# Nanobody substitutions against a Rhodococcus DUF4440 protein

The target is a DUF4440 domain-containing protein from Rhodococcus.

Target sequence: MSGLCTDIRGFERERYQAMQTGDVTALDQLLSEHLLYTHSHGGRDTKQDYLGALNRGEVSYETLSHTTDTHDAVADAVILTGTMAATVRRADGIRQVRSVTSSVWVKEDDEHWRLRIFHATSV

Starting nanobody: QVQLVESGGGLVQAGGSLRLSCAASGSTSDIFRMGWYRQAPGKQRELVAAILSSGQIYYADSVKGRFTLSRDNAKNTVYLQMNSLKPEDTAVYYCNVNSLGRYWGQGTQVTVSS

Computed backbone of the complex, before any changes:
């Protein structure tokens, strides 16, 4: 596994850890201002939408497990595929999520890598 | 758990040099980034330098050309060589692993006198 792919798998792992703990400050550092986050049910969030919901306690992850199955580095992007399983608490109840995922990390102008696209599909 | 041991701080005159070291131990297999932050009194903690598994190194603009970060992968240790020190470099320097700042050392004081 290349050093770059090790780094990006590391960032992805930290992103999931921050989601699990509701660590909005950590997520703010990892997420692109241009993030498009597609949930397994089809809903789409900007970075502001996603972090806002977490910060206000409107969404929390009671459990979360994930895999990173493949990685592919292309130019200034790294594409990860994997899985996510979670128990998600919302105001209207608890949901069990099981999905296959794609994540696109990009190297931004400040030389930092950030998540630009996340897409989950229910399985 | 990760334990971080910092050393090498001290008092030095402006223009002088110091070398900081930070050794990581414990559950180190997931470490992909090691680096240094600093915090001056009344200021927010800021990144000084960090090295990734890829070998990419980040430096704050204020230290480029004066500080050099290096890593000994066999020892999970990073070294910060600080040259041409200025009074504005005075701060507590913290070792940190990974990108989120979850594991911090206790800090080592660097004081640069004019």
């Amino acid at each position: 596994m290349s050093g770059l792919c090790t780094d990006i798998r590391g960032f992805e792992r930290e992103r999931y850890q921050a989601m699990q703990t509701g660590d909005v400050t950590a997520l703010d550092q990892l997420l692109s201002e241009h993030l498009l986050y597609t949930h397994s049910h089809g809903g789409r969030d900007t970075k502001q939408d996603y972090l806002g919901a977490l910060n206000r306690g409107e969404v929390s992850y009671e459990t979360l497990s994930h895999t990173t199955d493949t990685h592919d580095a292309v130019a200034d992007a790294v594409i990860l595929t994997g899985t996510m399983a979670a128990t998600v608490r919302r105001a209207d109840g608890i949901r069990q999520v099981r999905s296959v995922t794609s994540s696109v990390w990009v190297k931004e102008d400040d030389e930092h890598w950030r998540l630009r696209i996340f897409h989950a599909t229910s399985v | 758990q990760v334990q971080l041991v910092e050393s090498g701080g001290g008092l030095v005159q402006a223009g002088g040099s110091l070398r900081l070291s930070c050794a990581a131990s414990g559950s180190t297999s997931d470490i992909f980034r090691m680096g240094w932050y600093r915090q001056a009194p009344g200021k927010q903690r800021e990144l000084v330098a960090a090295i990734l598994s890829s070998g990419q190194i980040y430096y704050a603009d204020s230290v480029k050309g004066r500080f050099t970060l290096s890593r000994d992968n066999a020892k999970n240790t990073v070294y910060l060589q600080m040259n041409s020190l200025k009074p504005e470099d005075t701060a507590v320097y913290y070792c940190n692993v990974n990108s989120l700042g979850r594991y911090w050392g206790q800090g080592t004081q660097v004081t640069v006198s004019s």

The site combines a helical face of the target (Gly3, Leu4, Thr6, Asp7, Gly10, Phe11, Arg13 and Glu14) with strand residues Glu111, His112 and Trp113. It offers a small nonpolar patch among charged side chains. Numbering runs sequentially along each chain and follows no antibody scheme.

All structures and effects on binding here are computed, not measured. Each candidate carries substitutions in the parent, the best nanobody so far.

## 1. p.Ser54Ala

The substitution p.Ser54Ala is predicted to diminish binding sharply. In the parent, CDR2 residue Ser54 rests against target Gly3 and hydrogen-bonds to target Asp7 through both backbone and side chain. Alanine lacks the hydroxyl, and the candidate cannot be placed reliably, suggesting that this parent depends on the side-chain bond. The starting design remains the parent.

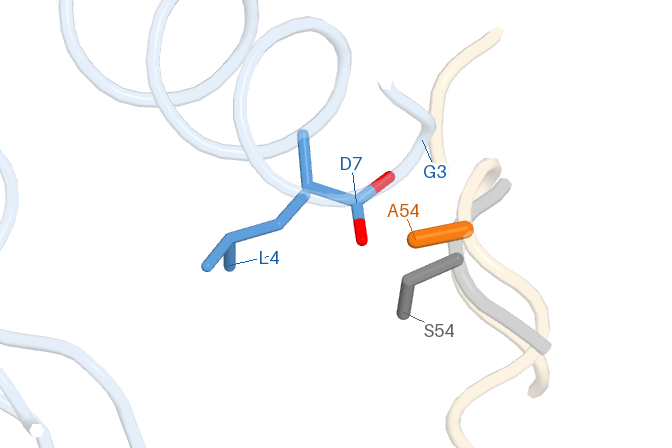
Position 54 with p.Ser54Ala overlaid on the parent's pose, showing the old side chain in gray, the new in orange, and target Gly3, Leu4 and Asp7 in blue. Throughout, dashed lines are the polar contacts of just the one model drawn; the discussion ignores those that don't recur across predictions.

## 2. p.Leu52Tyr/p.Ser53Tyr/p.Arg102Asp

The calculation strongly disfavors p.Leu52Tyr/p.Ser53Tyr/p.Arg102Asp, and the parent is kept. Its Leu52 lies against target Asp7 and Phe11, Ser53 meets target Thr6 and bonds through its backbone to Asp7, and Arg102 only grazes target Gln17. Two tyrosines may overcrowd CDR2, but no dependable complex emerges to confirm this.

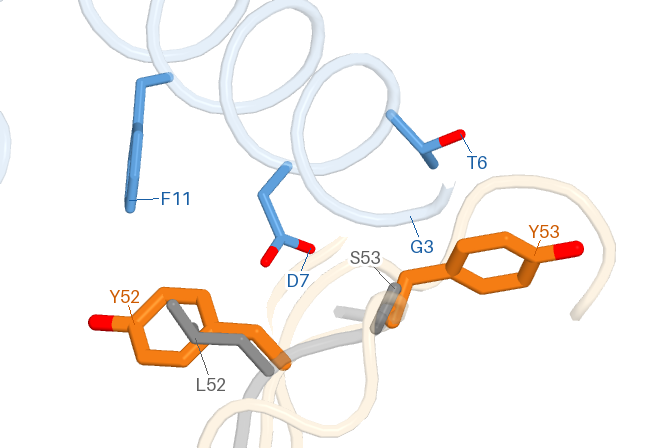
The substitutions p.Leu52Tyr/p.Ser53Tyr beside target Gly3, Thr6, Asp7 and Phe11.

## 3. p.Asp30Trp/p.Asn98His/p.Ser99Asn

With p.Asp30Trp/p.Asn98His/p.Ser99Asn, predicted affinity decreases steeply. The parent's Asp30 backbone bonds to target Arg13, and its Asn98 brushes target Glu14. Its Ser99 touches target Phe11 and holds Glu14 through backbone and hydroxyl. Larger residues could disrupt this polar fit, although the candidate's placement is uncertain and no single substitution can be blamed. None is retained.

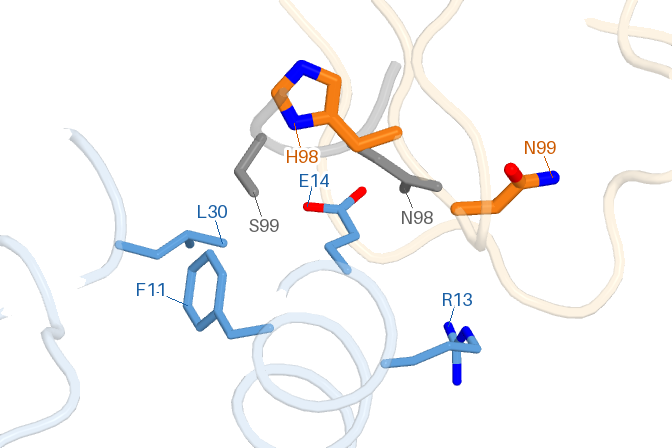
An overlay of p.Asn98His/p.Ser99Asn on the parent's pose, with target Phe11, Arg13, Glu14 and Leu30.

## 4. p.Asp30Ser/p.Leu52Asn/p.Ser54Ala

The combination p.Asp30Ser/p.Leu52Asn/p.Ser54Ala is predicted to be highly deleterious and is dropped. It repeats the loss of the hydroxyl that bonds to target Asp7, makes the leucine beside target Phe11 polar, and alters the residue whose backbone meets target Arg13. The binding mode is unresolved. Judging from candidate 1, the alanine alone could account for the result.

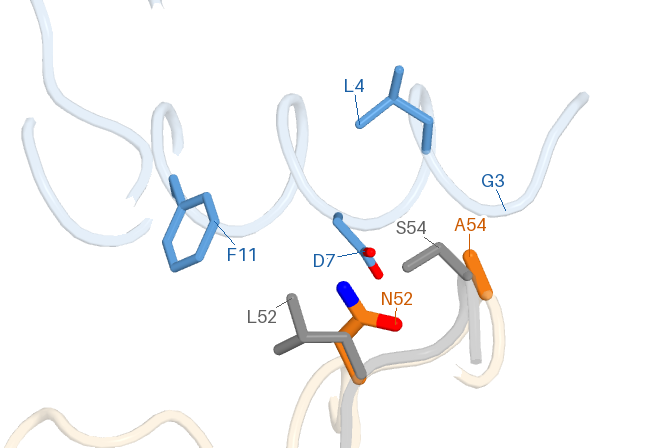
Target Gly3, Leu4, Asp7 and Phe11 with p.Leu52Asn/p.Ser54Ala superimposed on the parent's pose.

## 5. p.Leu52Pro

On its own, p.Leu52Pro is computed to be very unfavorable, so leucine stays. Proline has less reach toward target Asp7 and Phe11, and its ring restricts the backbone. Lost packing or a distorted CDR2 could each explain why no convincing complex forms in the model.

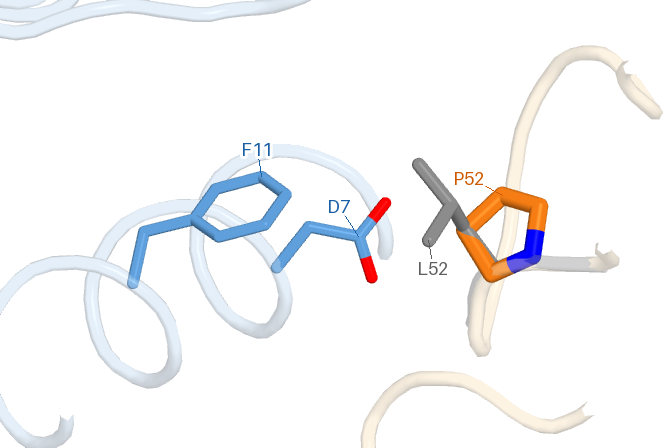
The substitution p.Leu52Pro overlaid on the parent's pose near target Asp7 and Phe11.

## 6. p.Leu100Tyr

Predicted affinity decreases with p.Leu100Tyr, though less severely than for the preceding candidates. The parent's Leu100, in CDR3, sits against target Glu14, Ala26 and Leu30. A rigid ring with a polar tip may fit this partly aliphatic surface less well, but tyrosine's own contacts are uncertain. The parent is unchanged.

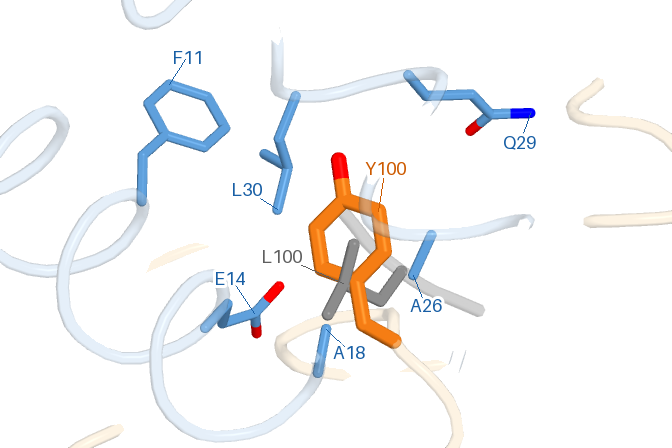
The substitution p.Leu100Tyr among target Phe11, Glu14, Ala18, Ala26, Gln29 and Leu30.

## 7. p.Phe32Ile/p.Ser53Asn/p.Tyr58His

Together, p.Phe32Ile/p.Ser53Asn/p.Tyr58His are predicted to diminish binding greatly and are set aside. The parent's Phe32, in CDR1, covers target Asp7, Gly10, Phe11 and Glu14, with Ser53 on the same helix. Its Tyr58 leans on target Glu111 and His112 and bonds to the Glu111 backbone. Glycine leaves room on a helix for a flat ring, which isoleucine may replace poorly. That remains a guess, given simultaneous changes and no trustworthy geometry.

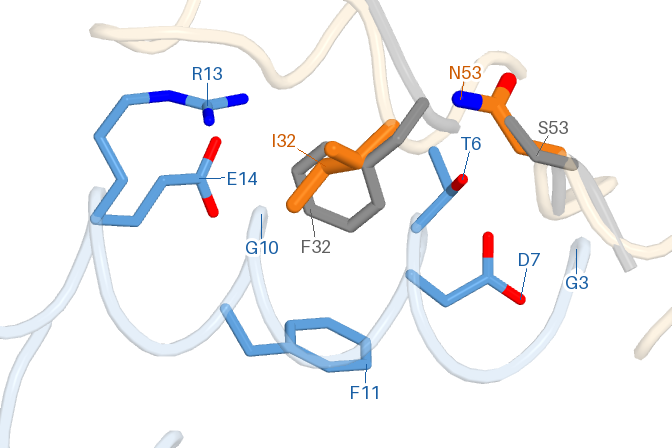
An overlay of p.Phe32Ile/p.Ser53Asn on the parent's pose, with target residues including Thr6, Asp7, Gly10 and Phe11.

## 8. p.Gln56Arg/p.Tyr58Leu/p.Arg102Ser

The set p.Gln56Arg/p.Tyr58Leu/p.Arg102Ser is heavily disfavored by the calculation. It replaces both binder side chains that hydrogen-bond to the backbone of target Glu111, plus the arginine that skims target Gln17. A weakened hold on the strand is plausible, though the model settles on no clear arrangement. The parent stands.

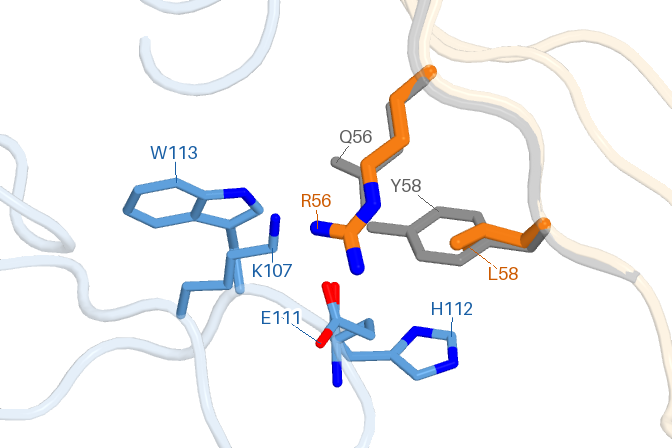
Target Lys107, Glu111, His112 and Trp113 with p.Gln56Arg/p.Tyr58Leu placed on the parent's pose.

## 9. p.Asp30Glu/p.Phe32Arg/p.Ser99Lys

For p.Asp30Glu/p.Phe32Arg/p.Ser99Lys, the predicted effect is strongly deleterious. Positive charges might seem suited to target Asp7 and Glu14, but they cost the binder its ring over the helix and its serine hydroxyl at Glu14. The acid near target Arg13 also lengthens. Shape may matter more here than added charge, although the new contacts cannot be assigned. The candidate is discarded.

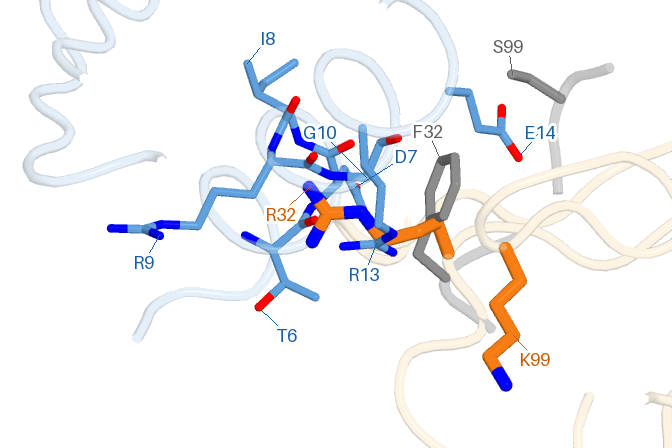
The substitutions p.Phe32Arg/p.Ser99Lys overlaid on the parent's pose, with target residues including Asp7, Gly10, Arg13 and Glu14.

## 10. p.Ile57Thr/p.Tyr58Asn/p.Asn98Asp

The combination p.Ile57Thr/p.Tyr58Asn/p.Asn98Asp is predicted to boost binding and becomes the parent. Binder position 57 has no persistent target contact before or after, and Asn58 gives up tyrosine's contacts with target Glu111 and His112. Asp98 brings a negative charge close to target Glu14, ordinarily a liability.

Elsewhere, binder Arg33 gains a salt bridge to that same glutamate, while binder Ser99 and Leu100 lose contact with target Phe11 and Ala26, respectively. The salt bridge may outweigh these costs, perhaps with Asp98 helping to orient the arginine, but none of the three substitutions is tested alone.

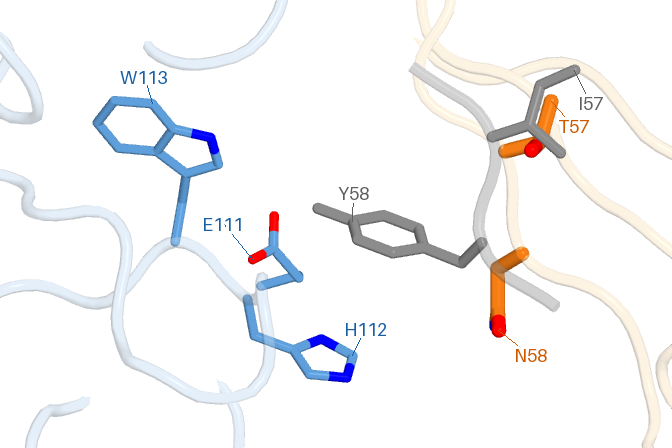
The substitutions p.Ile57Thr/p.Tyr58Asn with target Glu111, His112 and Trp113.

## 11. p.Ser54Ala

On the new parent, p.Ser54Ala is computed to be favorable and is carried forward. Here Ser54 bonds to target Asp7 but lacks its earlier contact with target Gly3. Alanine keeps the backbone bond, gives up the hydroxyl bond, and nestles against target Gly3 and Leu4.

The same substitution is strongly disfavored in candidate 1. Possibly the rearranged interface, with its added salt bridge, can spare the hydroxyl and profit from a small nonpolar contact.

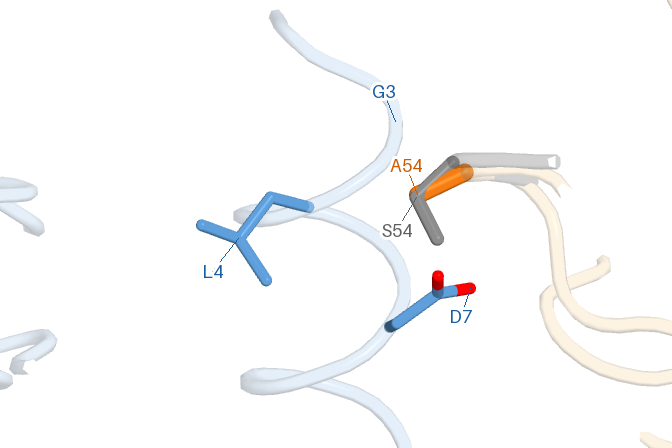
The substitution p.Ser54Ala beside target Gly3, Leu4 and Asp7.

## 12. p.Leu52Phe

Predicted affinity decreases markedly with p.Leu52Phe, which is not adopted. The ring keeps leucine's contact with target Phe11 but exchanges target Asp7 for Leu30, and the nanobody shifts. Its framework residues Tyr37 and Leu47 gain hydrogen bonds to target Asp23 and Thr25, respectively. Meanwhile, binder Asp30 loses target Arg13, Phe32 loses target Thr6, and Ser53 loses target Gly3. The extra bulk appears to unseat the loops from their helix position.

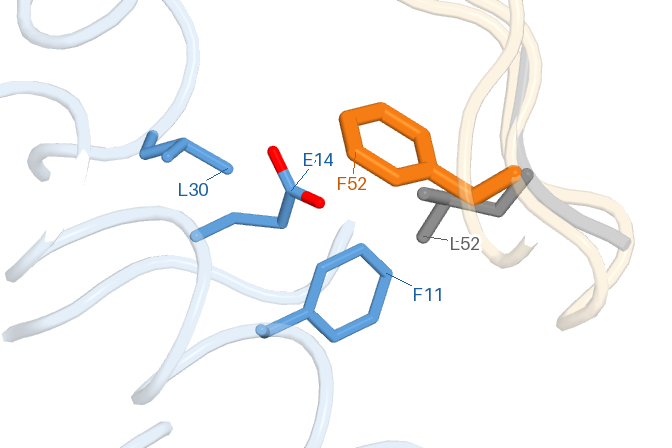
The substitution p.Leu52Phe near target Phe11, Glu14 and Leu30, with the parent superimposed on the candidate's pose.

## 13. p.Leu52Val

The calculation strongly disfavors p.Leu52Val, and leucine is again retained. Valine is hydrophobic but shorter and branched nearer the backbone, so it may fail to span target Asp7 and Phe11. Its placement is unreliable, but alongside proline and phenylalanine it suggests that this position needs leucine's shape as well as its nonpolar character.

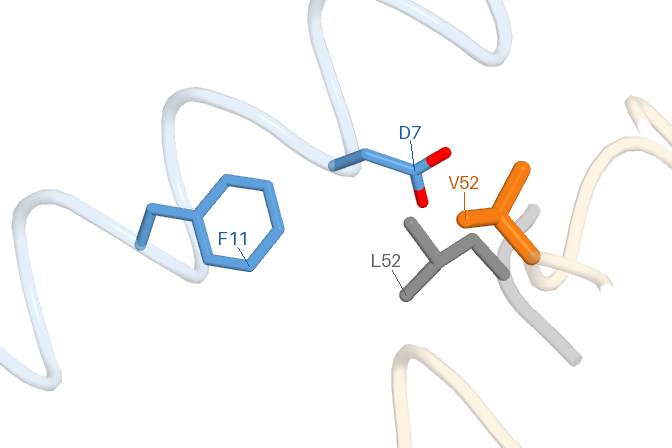
Target Asp7 and Phe11 beside p.Leu52Val.

## 14. p.Asp30Trp/p.Ser99Lys/p.Leu100Asp

The set p.Asp30Trp/p.Ser99Lys/p.Leu100Asp is computed to be highly unfavorable and goes no further. In this parent all three positions converge on target Arg13, Asp30 and Ser99 through backbone hydrogen bonds and Leu100 through packing. Tryptophan adds bulk, lysine adds a like charge near the arginine, and aspartate removes nonpolar surface. Any could contribute, and the poorly defined complex does not distinguish them.

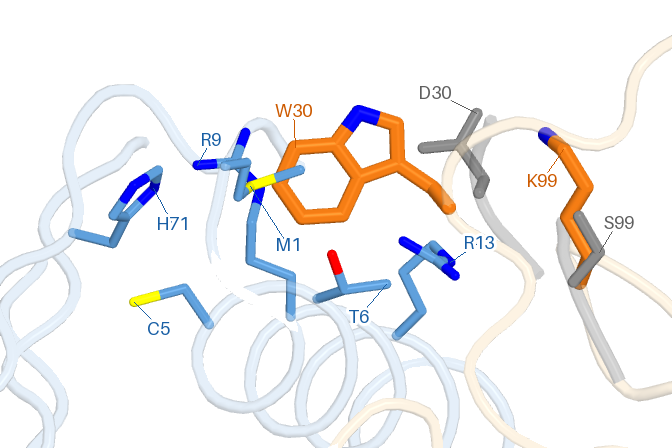
An overlay of p.Asp30Trp/p.Ser99Lys on the parent's pose, with target residues including Thr6, Arg9 and Arg13.

## 15. p.Asp30Gln

By itself, p.Asp30Gln is predicted to diminish binding severely, so aspartate stays. The parent's Asp30 bonds to target Arg13 through its backbone, which glutamine could also do, so the contacts do not explain the result. Aspartate's charge or its influence on CDR1 shape may matter, but the candidate yields no reliable structure to check.

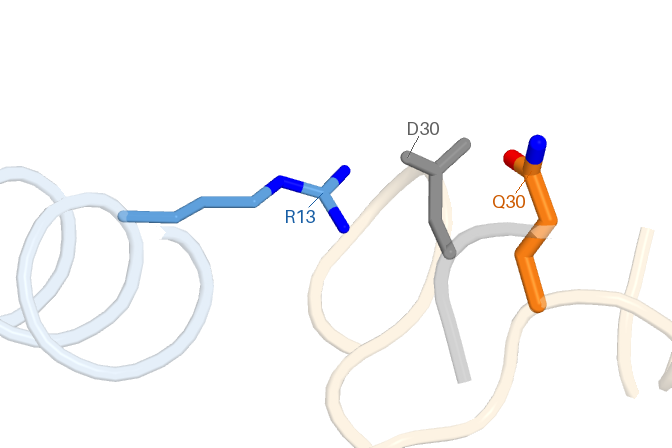
The substitution p.Asp30Gln near target Arg13.

## 16. p.Phe32Asn

The substitution p.Phe32Asn is predicted to be very deleterious, leaving the parent in place. The binder's Phe32 now spreads across target Thr6, Asp7, Gly10, Phe11 and Glu14. A small polar amide probably cannot cover this surface, and the model no longer positions the nanobody with confidence.

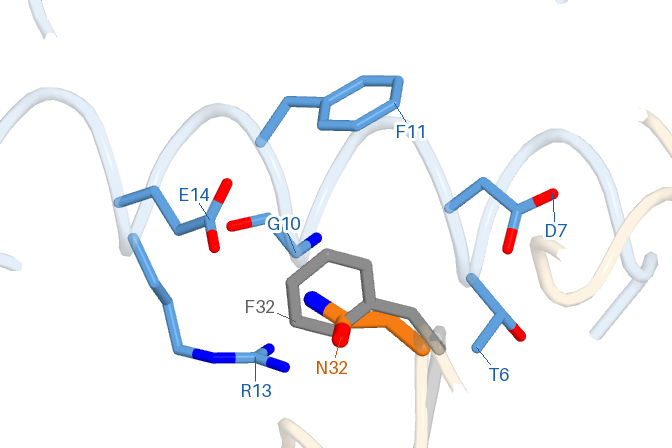
The substitution p.Phe32Asn overlaid on the parent's pose, with target Thr6, Asp7, Gly10, Phe11, Arg13 and Glu14.

## Final design

Candidate 11 is the best overall, carrying p.Ser54Ala/p.Ile57Thr/p.Tyr58Asn/p.Asn98Asp. The calculation favors it greatly over the start and models its interface with confidence.

Final sequence: QVQLVESGGGLVQAGGSLRLSCAASGSTSDIFRMGWYRQAPGKQRELVAAILSAGQTNYADSVKGRFTLSRDNAKNTVYLQMNSLKPEDTAVYYCNVDSLGRYWGQGTQVTVSS

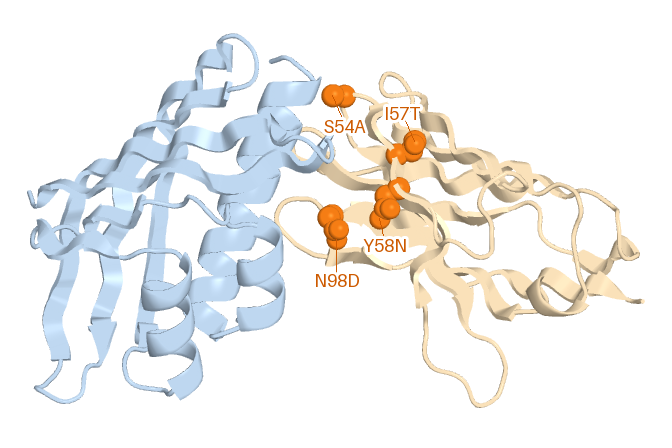
The whole final complex, with the target in pale blue, the binder in pale orange, and side chains that differ from the start as orange spheres.

## What the target wants from a binder

The predictions favor closely fitted nonpolar side chains on the target helix: an aromatic ring at binder position 32 over target Gly10 and Phe11, and leucine at 52 against target Asp7 and Phe11. Small residues at binder positions 53 and 54 present their backbones to target Asp7. Alanine is preferred at 54 only once Thr57, Asn58 and Asp98 are present.

Around this core, the favored design pairs binder Arg33 with target Glu14 and surrounds target Arg13 with binder Asp30, Ser99 and Leu100. Binder Gln56 bonds to the backbone of target Glu111, whereas the strand contacts of Tyr58 are dispensable in this background. The case for Arg33, Ser53, Gln56 and Ser99 rests mainly on modelled contacts, since none is varied alone.

The predictions argue against shortening or enlarging Leu52, replacing the Phe32 ring with a polar group, and, in the starting background, putting tyrosine at 100. They also favor keeping aspartate at 30, even though its modelled contact is through the backbone.